A tyrosine, with its broad ring and hydrogen-bonding hydroxyl, stands out on a largely helical patch of this target, a bacterial group II intron maturase-specific domain-containing protein. The binder is a nanobody, numbered sequentially along its chain. All structures and effects on binding described here are computed by a model, not measured in a laboratory.

Target: MSDYSPAISRKVARKLRQTIKREWNLKSHTHLSLNDLARRINPVVTGWINYYGRFCRSELHSVLNYVNMALVKWAMRKYKRLRRRKTRADKWLKGVARRSPQLFSHWQYQSWMIRAV

Starting nanobody: QVQLVESGGGSVQAGGSLRLSCAASGNTLSVLFLGWFRQAPGKEREGVAALIRGSGTTYYADSVKGRFTVSLDNAKNTVYLQMNSLKPEDTALYYCAARNVVSLDISRWPYGYQYWGQGTQVTVSA

Structure prediction before any mutation:
Amino acid sequence: MSDYSPAISRKVARKLRQTIKREWNLKSHTHLSLNDLARRINPVVTGWINYYGRFCRSELHSVLNYVNMALVKWAMRKYKRLRRRKTRADKWLKGVARRSPQLFSHWQYQSWMIRAV
Amino acid sequence: QVQLVESGGGSVQAGGSLRLSCAASGNTLSVLFLGWFRQAPGKEREGVAALIRGSGTTYYADSVKGRFTVSLDNAKNTVYLQMNSLKPEDTALYYCAARNVVSLDISRWPYGYQYWGQGTQVTVSA
Repeated sequence: MSDYSPAISRKVARKLRQTIKREWNLKSHTHLSLNDLARRINPVVTGWINYYGRFCRSELHSVLNYVNMALVKWAMRKYKRLRRRKTRADKWLKGVARRSPQLFSHWQYQSWMIRAV
Repeated sequence: QVQLVESGGGSVQAGGSLRLSCAASGNTLSVLFLGWFRQAPGKEREGVAALIRGSGTTYYADSVKGRFTVSLDNAKNTVYLQMNSLKPEDTALYYCAARNVVSLDISRWPYGYQYWGQGTQVTVSA
């Protein structure tokens, strides 16, 4: 049970998701560019990956997916062509991640794990 | 829950150096933002330096850039403030502070720090 090391728990993951939802509130930052968001988010998310990532990957991946969901909701509010179009906004963000995989630090972490062949 | 204990304060002449320490204990697993604040008599408390655990990203007030360095020893849960080229205007009560969350508006020094030390006095004579 190597993935069940004691470093991260459901309680910590819940706290991090609450941070994304309540403290970051990305929907109120539509005046910022995606690059501006990355500059603010990356130091924090890099910290999460480095501090928690050695011990339990499943809970951390859930948190990082929540960051992606928050970015999709942000894009739907910022860009009129994506408004009320969640599937289109999701595809748009995946396209950004394919073209610029280093833009957000957690995309390289998640990509590395997917590509571990 | 989280206790913060500062040490290393004292008196020095201008141009001197001091190193402040802040030991964190208790439920520190989710403490992700650690910082130093100071308050001179009759003035409002101001942020000095801070860092984000894990990434090591640091932030400094303009008045201390190039002279002060913040660092963290994760094994000891201790944050340090190395203060070089001290000036009389650096005289203040210095506080360690910690927060479980990090806001995206870091340039404004986040409000709502959850944990504070009692402070350590730094006095710089001319």

That tyrosine is the target's Tyr51. At the start, the nanobody's CDR1 loop lies against Tyr51 and Tyr52, CDR2 runs from Pro43 to Tyr51, and CDR3 reaches Glu23, Trp24, Arg40 and their surroundings. Each variant is built on and compared with the template, the best design so far. Substitutions always refer to the nanobody.

What does p.Leu29Met + p.Arg99Pro do to the starting design? It is computed to be strongly unfavorable. In CDR1, Leu29 rests against the target's Tyr51 and Tyr52, with a backbone hydrogen bond to the latter, while Arg99 in CDR3 only grazes Glu23. The variant cannot be placed reliably, so its contacts are unknown. A flexible methionine or a backbone-restricting proline could be responsible.

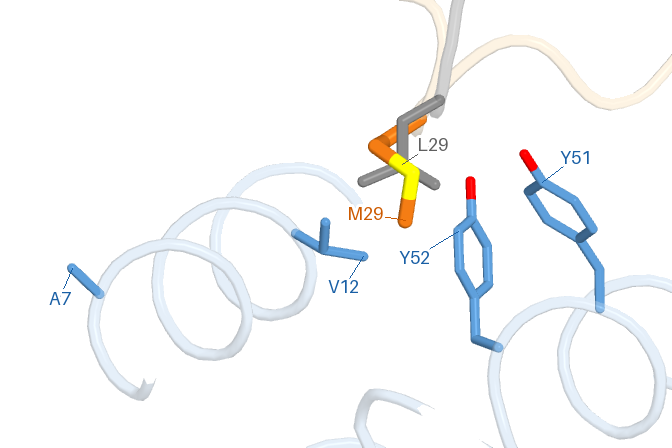
p.Leu29Met by the target's Val12, Tyr51 and Tyr52, with the old side chain gray, the new one orange and target residues blue. In every panel, a dashed line is a polar contact in that particular model; the text counts only contacts that most of the models share.

How does p.Val31Ile + p.Arg99Lys fare? It comes out far ahead in the prediction and becomes the template. Ile31 in CDR1 brushes the target's Tyr51, where valine had no consistent contact, and Lys99 gives up arginine's faint touch on Glu23. The binder's Leu29 also gains the target's Val12. These small shifts do not readily explain so large a gain.

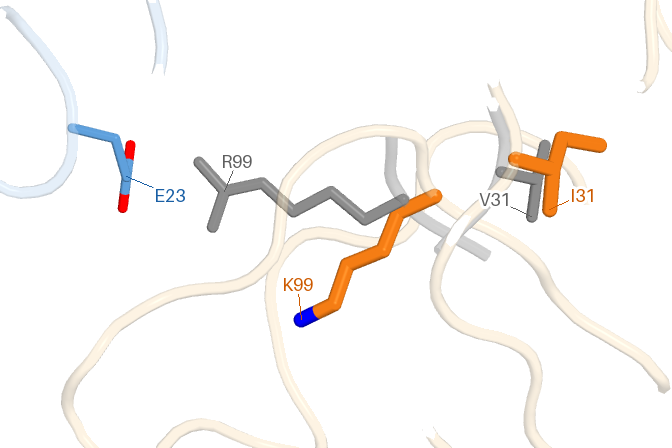
p.Val31Ile + p.Arg99Lys, shown with the target's Glu23.

Can CDR1 take p.Leu29Ile + p.Leu32Ile? The variant is inferior by the score. Ile29 keeps the backbone bond to the target's Tyr52, holds Val12 and reaches Phe55, but no longer lies against Tyr4, Tyr51 or Tyr52. Ile32 retains Trp48 and loses Tyr52. Isoleucine branches closer to the backbone than leucine, which may fit these rings less well.

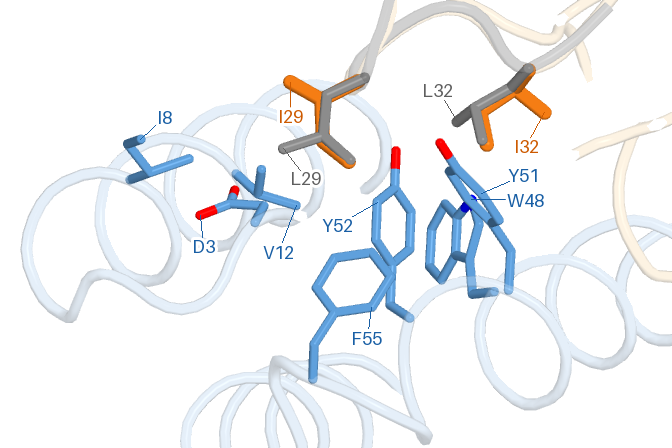
p.Leu29Ile + p.Leu32Ile among the target's Val12, Trp48, Tyr51, Tyr52 and Phe55.

What follows from p.Ser55Gln + p.Asn100Ile? By the model, this variant is much less likely to bind. Ser55 in CDR2 hydrogen-bonds to the backbone of the target's Pro43 and sits against Thr46, while Asn100 in CDR3 skims Lys15. No dependable binding arrangement emerges. Glutamine may be too long to reproduce serine's bond, though the isoleucine could also contribute.

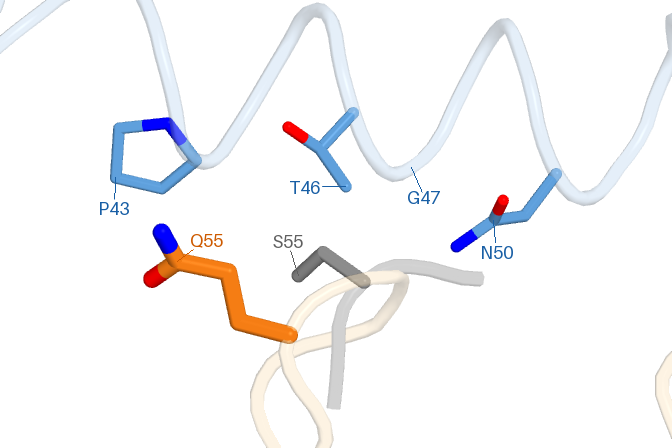
p.Ser55Gln beside the target's Pro43, Thr46, Gly47 and Asn50.

Where does p.Ser30Leu + p.Ile106Pro land? Superior by the score, it is adopted as the template. Ser30 in CDR1 hardly met the target's Tyr52, whereas Leu30 settles against Val12 and Lys15. In CDR3, Pro106 lightly touches Arg40, where isoleucine had no lasting contact, and Asn100 closes on Lys15. The binder's Leu29 loses Tyr51 and its Leu32 loses Trp48. Added nonpolar contact at position 30 is a plausible benefit, but the proline may share the credit.

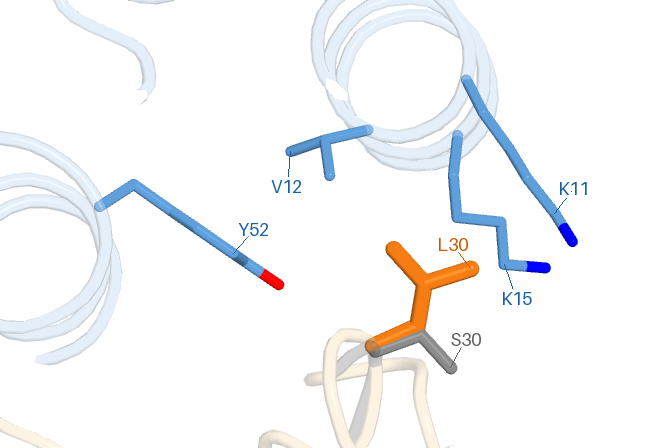
p.Ser30Leu with the target's Lys11, Val12, Lys15 and Tyr52.

What is the effect of p.Ile31Leu + p.Ser55Arg? The pair falls far behind in the prediction. Leu31 loses the light contact with the target's Tyr51. Arg55 still lies along Pro43 and Thr46 but lacks serine's hydrogen bond, and the binder's Thr57 comes off Pro43. Together with the glutamine result, this suggests that position 55 suits a short hydrogen-bond donor.

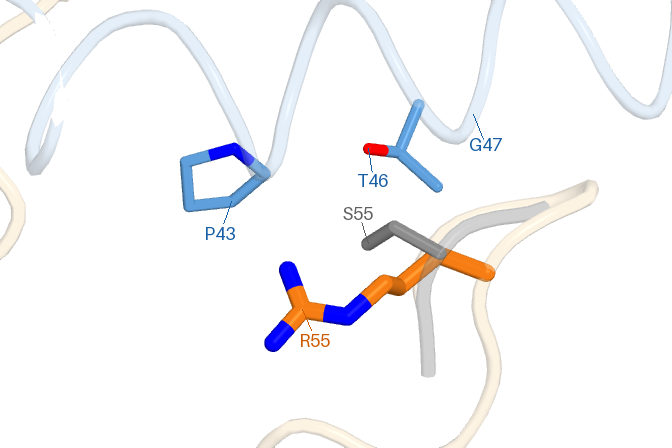
p.Ser55Arg next to the target's Pro43, Thr46 and Gly47.

And p.Leu30Met + p.Gly54Ala? The model rates it markedly less likely to bind. Met30 keeps leucine's partners and adds the target's Lys11. In CDR2, Ala54 presses against Gly47, Trp48 and Tyr51, but glycine's backbone bond to Asn50 is gone. The binder's Ile52 and Ser55 also lose their respective contact and hydrogen bond with Pro43, so even a methyl group may displace this loop.

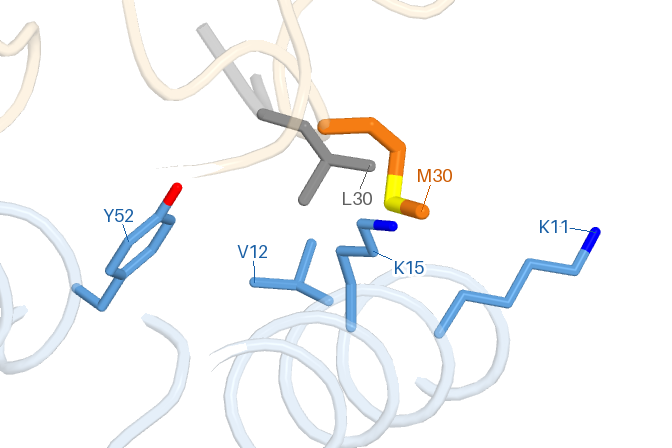
p.Leu30Met near the target's Lys11, Val12, Lys15 and Tyr52.

How does CDR1 respond to p.Leu29Glu + p.Leu32Phe? The change is computed to be unfavorable. In this template, Leu29 nestles among the target's Tyr4, Ile8, Val12, Tyr52 and Phe55. Glu29 keeps only the backbone bond to Tyr52, as might be expected of a charged group in nonpolar surroundings. Phe32 holds Tyr52 and exchanges Tyr51 for Leu16 and Trp48, apparently without making up the loss.

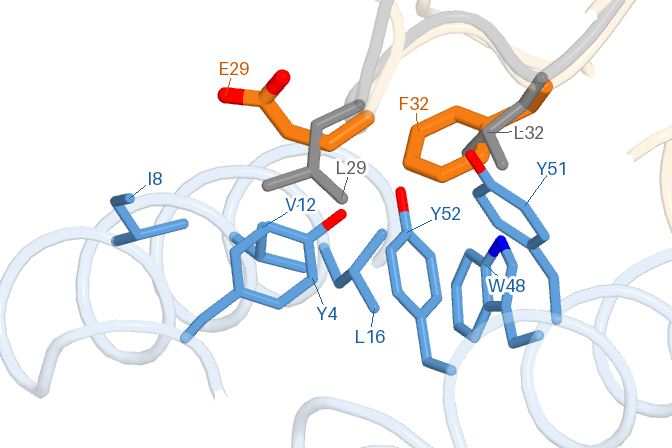
p.Leu29Glu + p.Leu32Phe amid the target's Tyr4, Ile8, Val12, Leu16, Trp48, Tyr51 and Tyr52.

What happens with p.Thr57Met + p.Leu104Glu? It is far inferior by the score, and the nanobody docks differently. Thr57 in CDR2 leaned on the target's Pro43, and Leu104 in CDR3 sat among Trp24, Arg40 and Ile41. Neither replacement finds a stable contact. Despite the nearby arginine, this pocket seems to call for a nonpolar side chain.

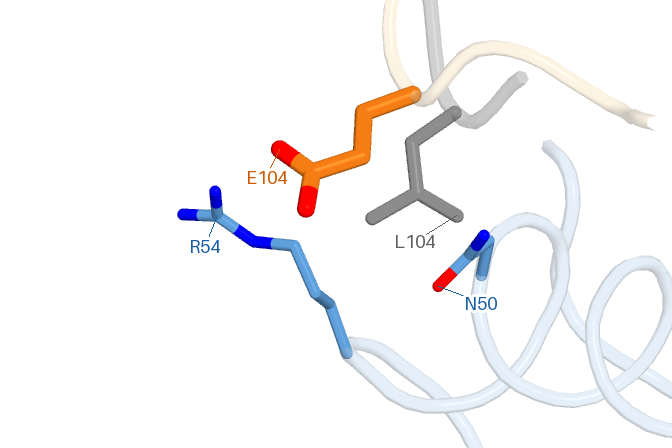
p.Leu104Glu with the target's Asn50 and Arg54, the old binder overlaid on the new pose.

How does the model judge p.Arg53Asp + p.Ser103Arg? It finds binding much less likely and offers no trustworthy pose. Arg53 in CDR2 both hydrogen-bonds to the target's Tyr51 and lies against it, which a short, negative aspartate would struggle to copy. In CDR3, a bulky arginine replaces a serine that just reached Val44. Either could be at fault.

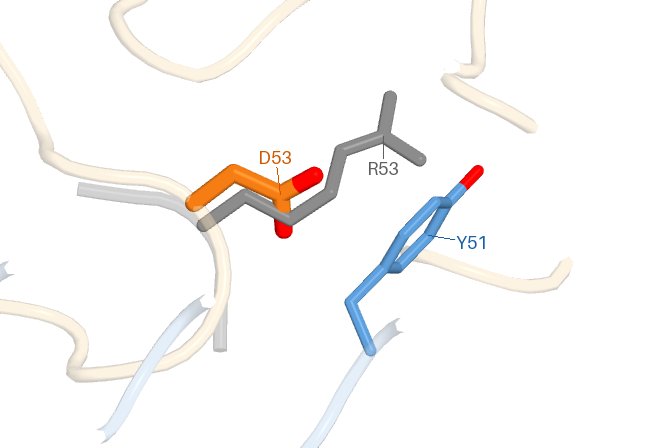
p.Arg53Asp beside the target's Tyr51.

What comes of p.Leu30Phe + p.Leu104Met? It finishes about level in the prediction, and the template stays. Phe30 adds the target's Lys11 to Val12 and Lys15. Met104 retains Trp24, Arg40 and Ile41 and extends to Leu26, His29 and Leu37. Both sites appear to tolerate other nonpolar residues, though the wider contact brings no net gain.

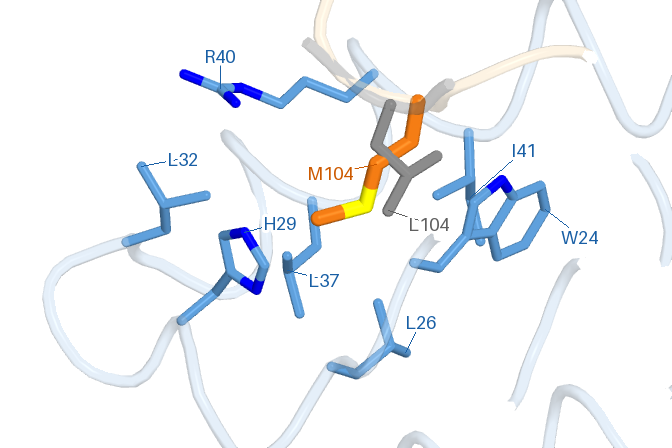
p.Leu104Met among the target's Trp24, Leu26, His29, Leu37, Arg40 and Ile41.

How does p.Thr57Val + p.Val102Leu compare? It comes out behind in the prediction. Val57 still meets the target's Pro43, and Leu102 in CDR3 preserves both the backbone bond to Trp24 and the contact with Val44. The binder's Leu29 even regains Tyr51. The contacts leave this decline unexplained.

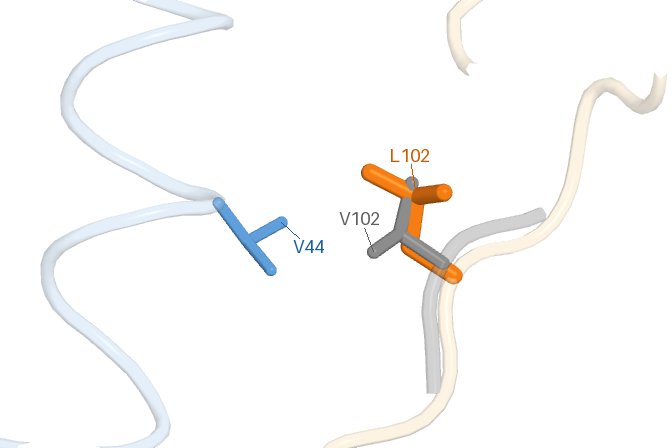
p.Val102Leu against the target's Val44.

What does p.Arg53Gln + p.Gly54Arg do in CDR2? Its computed effect is strongly unfavorable. Gln53 loses the hydrogen bond to the target's Tyr51 and only skirts that ring and Gly47. Arg54 lies against both while keeping the backbone bond to Asn50. In CDR1, Leu29 slips off Val12 and Tyr52, and Leu32 off Tyr51, suggesting that the disturbance spreads between loops.

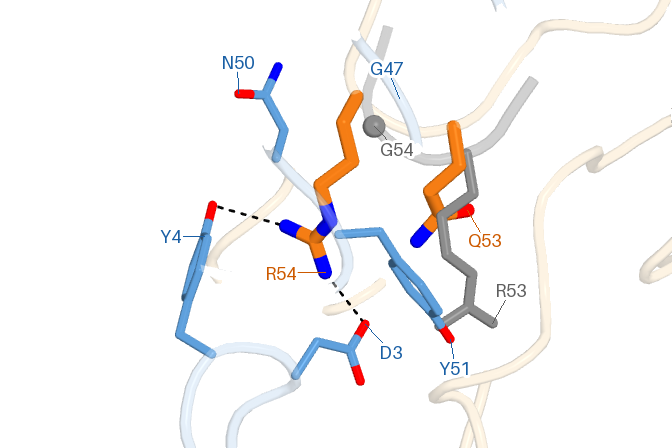
p.Arg53Gln + p.Gly54Arg near the target's Tyr4, Gly47, Asn50 and Tyr51.

What about p.Ile52Leu + p.Gly54Arg? This too is far inferior by the score. The binder's Ile52, in CDR2, normally rests on the target's Pro43, and Gly54 bonds to Asn50, but the variant's placement is too uncertain to interpret. Arg54 has now failed with different partners, which casts suspicion on it without isolating it.

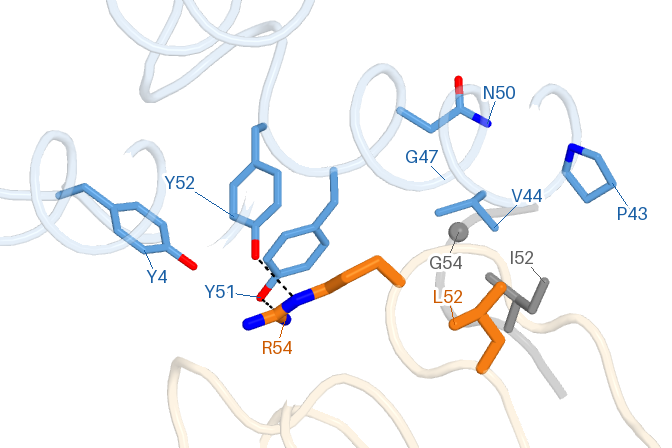
p.Ile52Leu + p.Gly54Arg around the target's Pro43, Val44, Gly47, Asn50 and Tyr51.

Does p.Leu29Phe + p.Leu104Lys change the picture? By the model, binding becomes far less likely, with no reliable docking. Phenylalanine brings a rigid ring to the cluster around the target's Val12 and Tyr52. Lysine brings a positive charge to the pocket formed by Trp24, Ile41 and the already positive Arg40. Crowding, repulsion or both may be involved.

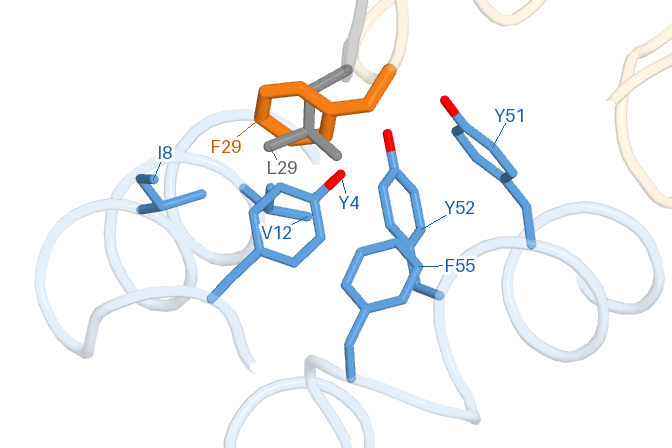
p.Leu29Phe, overlaid on the earlier design's pose, among the target's Tyr4, Ile8, Val12, Tyr52 and Phe55.

How does p.Thr28Ile + p.Pro106Leu turn out? It is computed to be unfavorable. Position 28 in CDR1 only grazes the target's Tyr51 with either side chain. Leu106 lies against Pro43 instead of touching Arg40, and the binder's Asn100 loses Lys15, although CDR1 gains contact with Trp48 and Tyr51. Proline may help hold CDR3 in shape, but the contacts do not settle this.

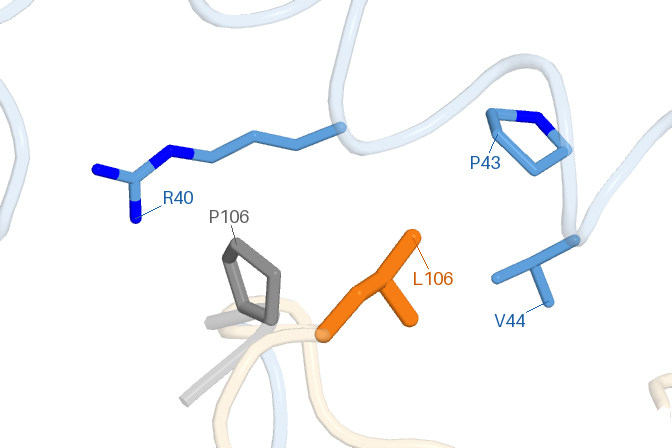
p.Pro106Leu by the target's Arg40, Pro43 and Val44.

What results from p.Leu29Phe + p.Gly54Leu? The variant ends up far behind in the prediction. Phe29 meets only the target's Lys11 and Val12, without the backbone bond to Tyr52. Leu54 contacts Trp48, Tyr51 and Tyr52 but drops the bond to Asn50. The binder's Leu32 loses both tyrosines and its Ile52 loses Pro43, so the added bulk seems to push established contacts aside.

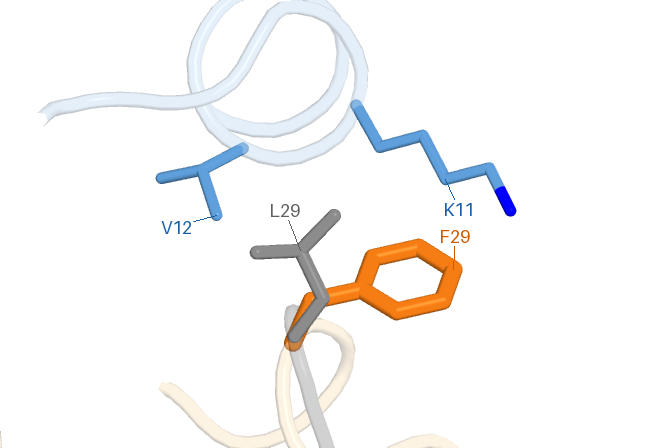
p.Leu29Phe with the target's Lys11 and Val12, the old binder overlaid on the new pose.

What does p.Asn100Asp + p.Val101Tyr bring to CDR3? The model rates it more likely to bind, and it becomes the template. Asp100 keeps asparagine's contact with the target's Lys15 and adds a salt bridge, while the binder's Leu30 lets go of that lysine. Tyr101 lies against Glu23, as valine did. The charge pairing is the most evident explanation, although the tyrosine may contribute.

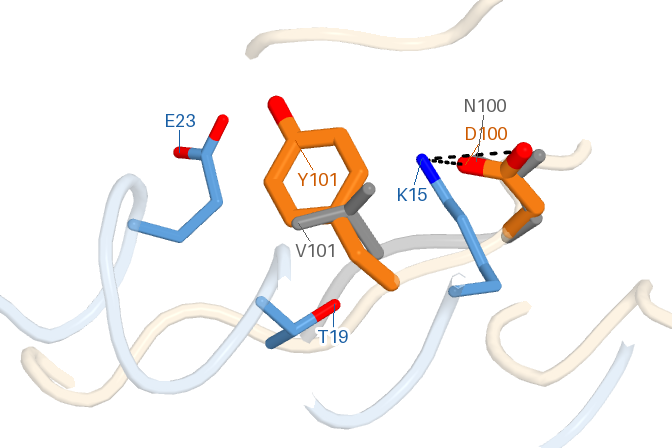
p.Asn100Asp + p.Val101Tyr facing the target's Lys15, Thr19 and Glu23.

The best design overall carries p.Ser30Leu + p.Val31Ile + p.Arg99Lys + p.Asn100Asp + p.Val101Tyr + p.Ile106Pro. It is far superior to the start by the score, and its interface is predicted with confidence.

Final nanobody: QVQLVESGGGSVQAGGSLRLSCAASGNTLLILFLGWFRQAPGKEREGVAALIRGSGTTYYADSVKGRFTVSLDNAKNTVYLQMNSLKPEDTALYYCAAKDYVSLDPSRWPYGYQYWGQGTQVTVSA

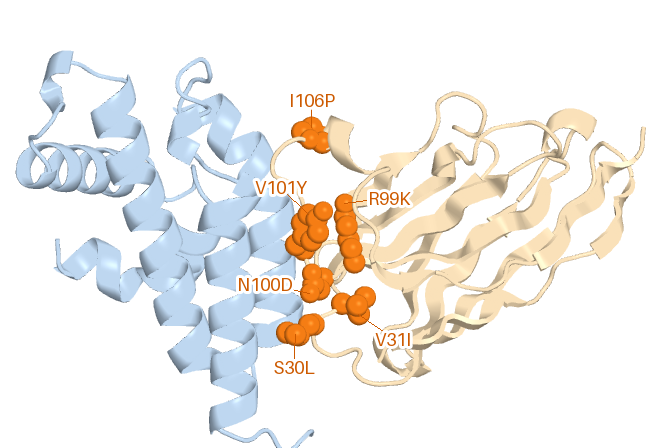
The final complex, with the target pale blue, the binder pale orange and side chains that differ from the start as orange spheres.

Because substitutions came in pairs, the preference at any single position is an inference. In CDR1, the predictions favor leucine at 29, against the target's Val12, Tyr52 and Phe55, and at 32, against Tyr51 and Tyr52. Position 30 suits a sizeable nonpolar residue beside Lys11 and Val12. Ile31 and, in CDR3, Lys99 are worth keeping together, though their contacts do not show why.

In CDR2, they favor the starting arrangement: Ile52 and Thr57 on the target's Pro43, Arg53 bonded to Tyr51, Gly54 bonded to Asn50, and a small Ser55 reaching the Pro43 backbone. In CDR3, they favor aspartate at 100 opposite the target's Lys15, together with Tyr101 by Glu23. Val102 supplies a backbone bond to Trp24, leucine or perhaps methionine at 104 fills the pocket beside Trp24 and Ile41, and Pro106 rests on Arg40.

The predictions argue against any side chain at 54, long ones at 55, replacing Leu29 or Arg53, and charge of either sign at 104. They give no reward to extra contacts gained at the cost of those already holding the loops in place.